# Fitting a minibinder to ribose 5-phosphate isomerase

The surface this binder covers is a helical patch on ribose 5-phosphate isomerase from Clostridium, where charged and hydrophobic side chains lie close together.

Target sequence: MIDRYYKIIELLCTYYDIDINQSKDFLRSRENKYMFLLLMKKYDCVKKEELMNILKAKSSRSINYNVKKAEEKFLINKEFRDKYLYVEEEIEKML

Starting minibinder, 65 residues: MLTEAEDFALLLRYFYFKFGGRYAETPDGKRALRAARAGDAREFQRSLLKIHLKAREEEEREARQ

All structures and binding outcomes here are computational predictions, and none has been measured. Each trial starts from the best design so far. Target residues are labelled as such; all others belong to the binder.

## Helix 3 and the central patch

Q: In trial 1, how does p.Gln45Asn with p.Arg64Tyr affect binding?

A: Unfavourably: predicted binding suffers. Both positions lie in helix 3, but neither this variant nor the starting design can be placed reliably on the target, so contacts offer no explanation. The starting design stays.

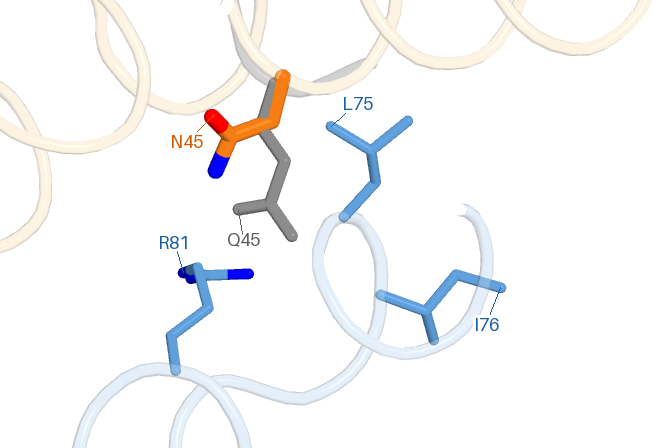
p.Gln45Asn near target Leu75, Ile76 and Arg81, with the old side chain gray, the new one orange and target residues blue. Only one of the repeated predictions is pictured each time, with dashes for its possible hydrogen bonds; a bond that most other predictions lack is treated as absent in the text.

Q: Is p.Leu53Arg, in trial 2, an upgrade?

A: Yes, a predicted upgrade, and it is carried forward. The binder now has a credible placement, with Arg53 of helix 3 resting against target Glu72 in a salt bridge. A polar side chain probably suits this acidic neighbour better than leucine does.

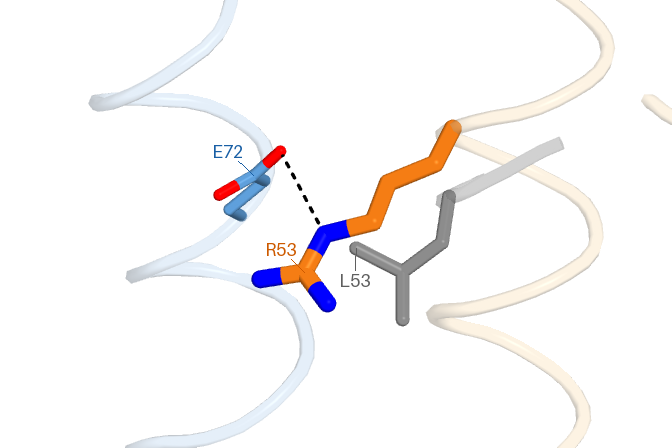
p.Leu53Arg beside target Glu72.

Q: Is trial 3, p.Leu10Phe with p.His52Tyr, tolerated without loss of affinity?

A: Yes, and computed affinity even improves greatly, so both are kept. In helix 1, Leu10 touches only target Leu85, whereas Phe10 also reaches target Phe74 and Arg81. In helix 3, Tyr52 retains histidine's packing against target Glu71 and Leu75, adds target Lys68 and Glu72, and hydrogen-bonds to target Glu71. Larger aromatic side chains plausibly cover the surface better, though neither can be credited alone. The gain comes despite Asp7 now lying near the like-charged target Asp82.

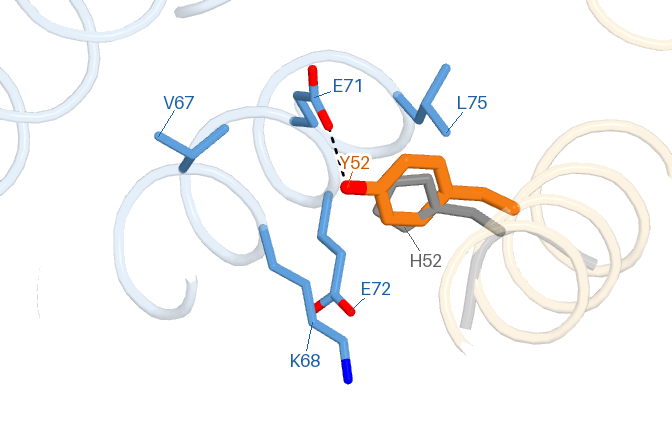
p.His52Tyr among target Val67, Lys68, Glu71, Glu72 and Leu75.

## Helix 1 and the loop before it

Q: Does p.Glu4Gln, in trial 4, reduce affinity?

A: Yes, modelled affinity seems to fall sharply. Glu4 in helix 1 lies against target Lys78, while glutamine finds no lasting partner. Leu48 also leaves target Leu75, although Gln45 gains contact with target Ile76. A negative charge within reach of the lysine may help seat the binder. Glu4 stays.

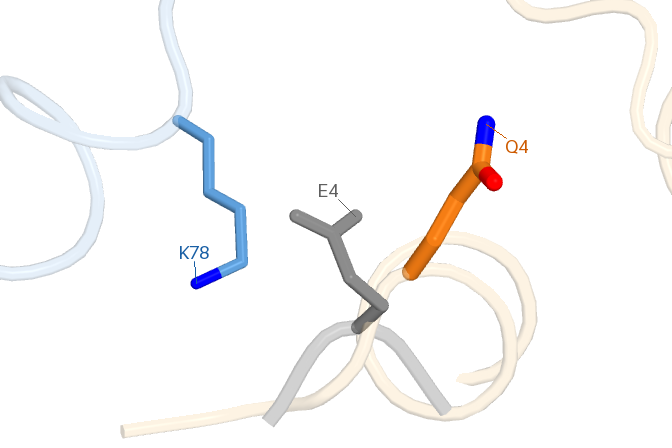
p.Glu4Gln beside target Lys78.

Q: Is the p.Asp7Ser variant of trial 5 a tighter or looser binder than the best design so far?

A: Looser, by prediction. This helix 1 position still touches target Lys78, but its salt bridge to target Arg81 becomes a hydrogen bond. That charge pair apparently matters more than relief from repulsion by target Asp82, so Asp7 remains.

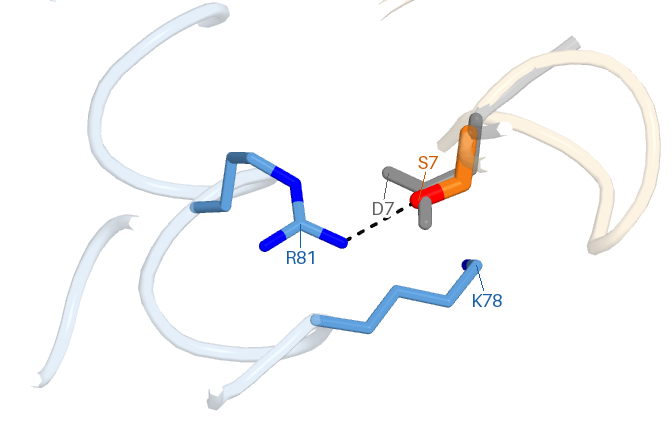
p.Asp7Ser with target Lys78 and Arg81.

Q: Would trial 6, p.Glu4Asp with p.Tyr14Trp, count as affinity-maturing?

A: No, it severely erodes predicted affinity, and both helix 1 substitutions are dropped. Aspartate keeps the charge but, being shorter, only grazes target Lys78. Tyr14 lies against target Phe74 and Leu75, whereas tryptophan holds only the leucine. Leu48 also loses target Leu75, and Arg53 nears the positive target Lys69. Either shorter reach or a bulkier ring could be responsible.

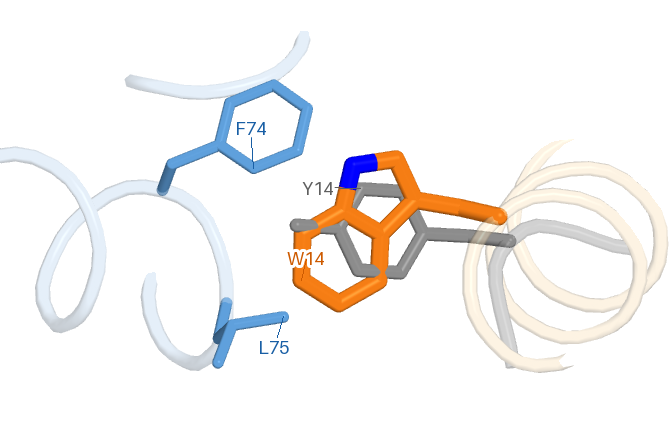
p.Tyr14Trp with target Phe74 and Leu75.

Q: What effect does p.Leu2Lys have in trial 7?

A: A neutral one: computed binding is essentially unaltered. Leu2, in the opening loop, hydrogen-bonds through its backbone to target Lys78 and Asp82. Lysine preserves the bond to target Lys78, which may be enough. Leu2 is retained.

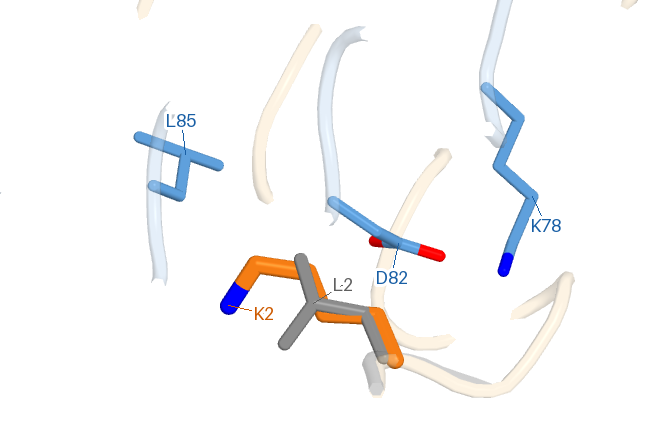
p.Leu2Lys near target Lys78, Asp82 and Leu85.

## Across the helices and the loop

Q: Is trial 8, p.Lys18Arg with p.Arg46Lys, an upgrade?

A: No, more of a predicted sidegrade, and neither is adopted. Lys18 in helix 1 has no stable partner; arginine forms a salt bridge with target Glu71 but approaches target Lys41, so attraction and repulsion may offset each other. Position 46 in helix 3 makes no persistent contact either way.

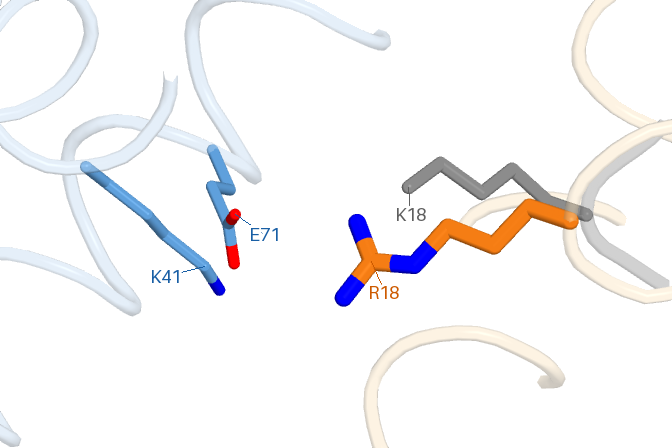
p.Lys18Arg with target Lys41 and Glu71.

Q: Does the binder tolerate p.Gln45Leu with p.Tyr52Phe in trial 9?

A: No, much of the expected affinity is lost, and both are discarded. In helix 3, Gln45 only brushes target Leu75, Ile76 and Arg81, while Tyr52 packs broadly and hydrogen-bonds to target Glu71. Both replacements remove hydrogen-bonding groups, which might matter, but the variant has no reliable placement from which to judge.

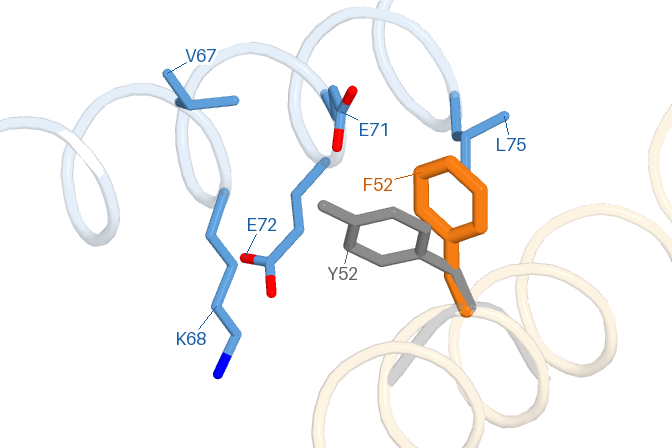
p.Tyr52Phe, laid onto the earlier design's pose, with target Val67, Lys68, Glu71, Glu72 and Leu75.

Q: Does p.Thr3Asp lower affinity in trial 10?

A: Yes, predicted affinity seems to decrease, so Thr3 stays. Either residue at this loop position merely skims target Lys78. Arg53 comes near the like-charged target Lys69, but the local contacts do not explain the loss.

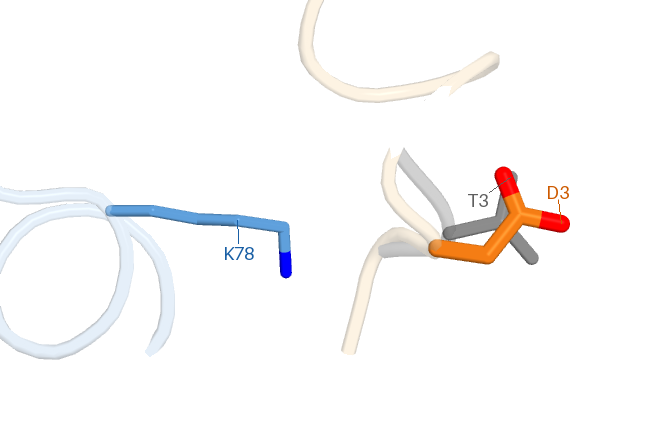
p.Thr3Asp beside target Lys78.

Q: Does trial 11, p.Leu2Arg with p.Leu48Ile, give a tighter or looser binder?

A: Much looser, as modelled, and neither is kept. Arg2 trades the loop's backbone hydrogen bonds for a salt bridge with target Asp82, close to the positive target Lys78 and Arg81. In helix 3, the differently branched Ile48 loses leucine's contact with target Leu75. Either change could hurt, and a new bond from Gln45 to the backbone of target Ile76 apparently cannot compensate.

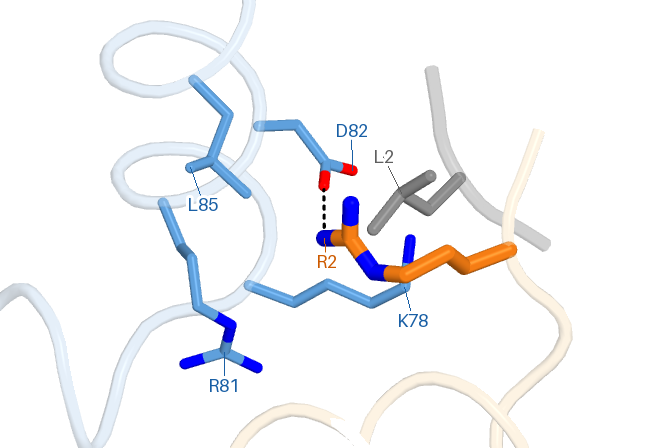
p.Leu2Arg among target Lys78, Arg81, Asp82 and Leu85.

Q: Would p.Met1Asn with p.Glu4Gln, in trial 12, mature affinity?

A: No, computed affinity erodes badly, and the pair is dropped. Met1 in the loop rests on target Asp82, which asparagine hardly reaches. Gln4 again lets go of target Lys78, and Leu48 of target Leu75, despite new contacts from Phe15 to target Leu75 and Gln45 to target Ile76. Trial 4 suggests that p.Glu4Gln could account for this loss alone.

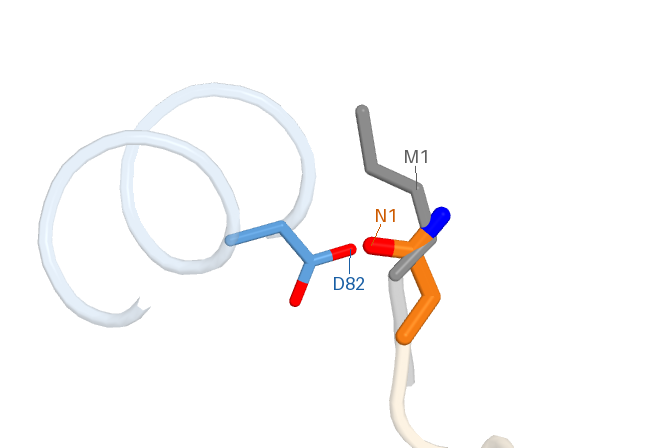
p.Met1Asn beside target Asp82.

Q: How does p.Arg53Gln affect binding in trial 13?

A: Predicted binding is about the same. The helix 3 salt bridge to target Glu72 becomes a hydrogen bond, suggesting that a polar partner suffices here even without a charge. Arg53 remains.

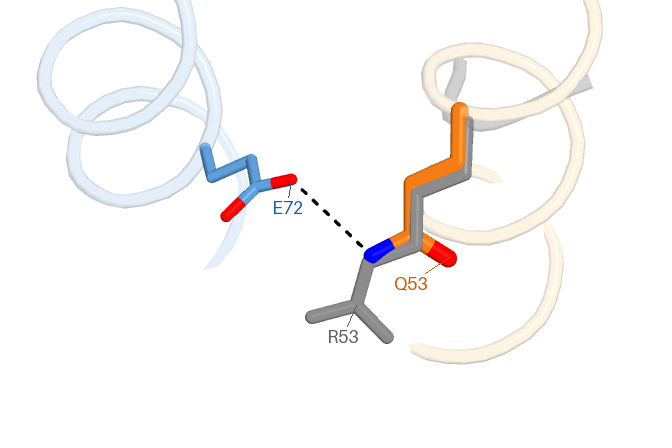
p.Arg53Gln beside target Glu72.

Q: Is p.Leu2Phe with p.Leu11Ile an upgrade in trial 14?

A: No, a large predicted downgrade, so both leucines stay. Phe2 loses the loop's backbone bonds to target Lys78 and Asp82. Position 11 in helix 1 still touches target Arg81, but neighbouring Phe10 loses target Phe74. These losses seem to outweigh Gln45 gaining target Ile76 and Asp7 escaping target Asp82, though neither substitution is isolated.

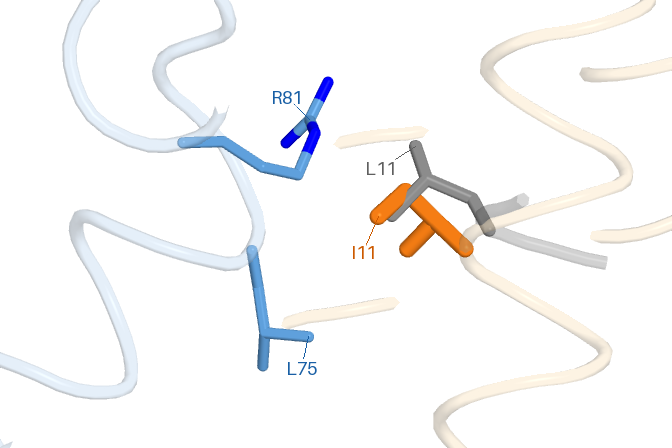
p.Leu11Ile with target Leu75 and Arg81.

Q: Is trial 15, p.Lys18Arg with p.Ala41Leu, tolerated without loss of affinity?

A: Yes, and modelled affinity even improves; both are carried forward. Unlike lysine, Arg18 again pairs with target Glu71 near target Lys41. Position 41 in helix 3 has no lasting contact before or after, yet Gln45 now hydrogen-bonds to the backbone of target Leu75 and Ile76, while Arg53 nears the positive target Lys68. Leu41 might adjust how the helix sits, but trial 8 also changes position 46, so that comparison cannot assign the credit.

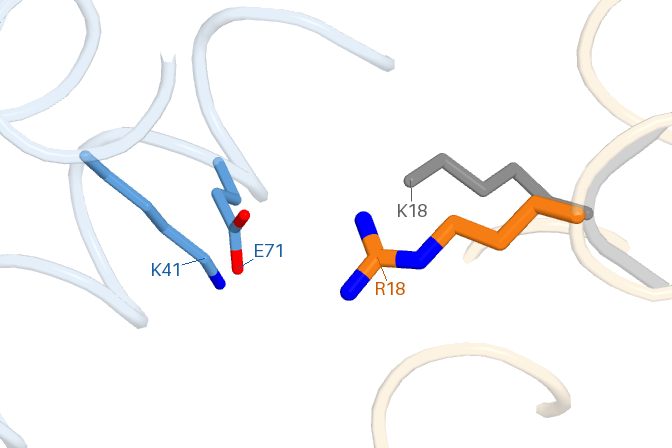
p.Lys18Arg near target Lys41 and Glu71.

Q: Does p.Glu57Ala reduce affinity in trial 16?

A: No, predicted affinity seems steady. Neither residue at this helix 3 position engages the target consistently, which probably explains the indifference. Glu57 stays.

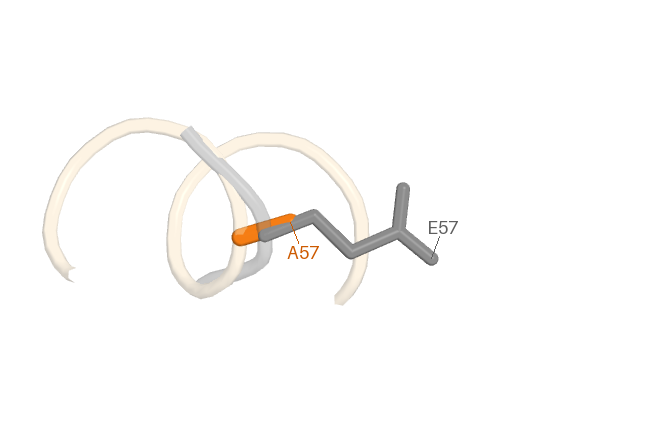
p.Glu57Ala, with no target residue close enough to draw.

## The whole interface

The overall best design comes from trial 15. It carries p.Leu10Phe, p.Lys18Arg, p.Ala41Leu, p.His52Tyr and p.Leu53Arg, and is predicted to bind far better than the start, with a confidently modelled interface.

Its sequence: MLTEAEDFAFLLRYFYFRFGGRYAETPDGKRALRAARAGDLREFQRSLLKIYRKAREEEEREARQ

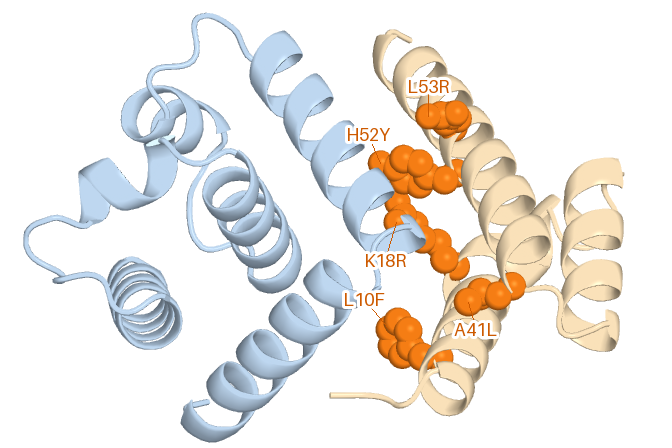
The whole final complex, with the target pale blue, the binder pale orange and side chains that differ from the start as orange spheres.

The predictions favour a hydrophobic centre: aromatic Phe10, Tyr14 and Tyr52, with Leu48 and Leu49, covering target Phe74, Leu75, Ile76 and Leu85. Beside it, Leu11 rests on target Arg81 and Gln45 bonds to the target backbone.

Around this centre they favour complementary polar groups: Glu4 and Asp7 towards target Lys78 and Arg81; Arg18, Arg56 and the Tyr52 hydroxyl towards target Glu71; and arginine or glutamine at position 53 for target Glu72.

They disfavour neutralising positions 4 or 7 and placing aspartate at position 3. With less certainty, because the substitutions come in pairs, they also warn against removing the Tyr52 hydroxyl, enlarging Tyr14, breaking the loop's backbone bond to target Lys78, or pulling Leu48 away from target Leu75.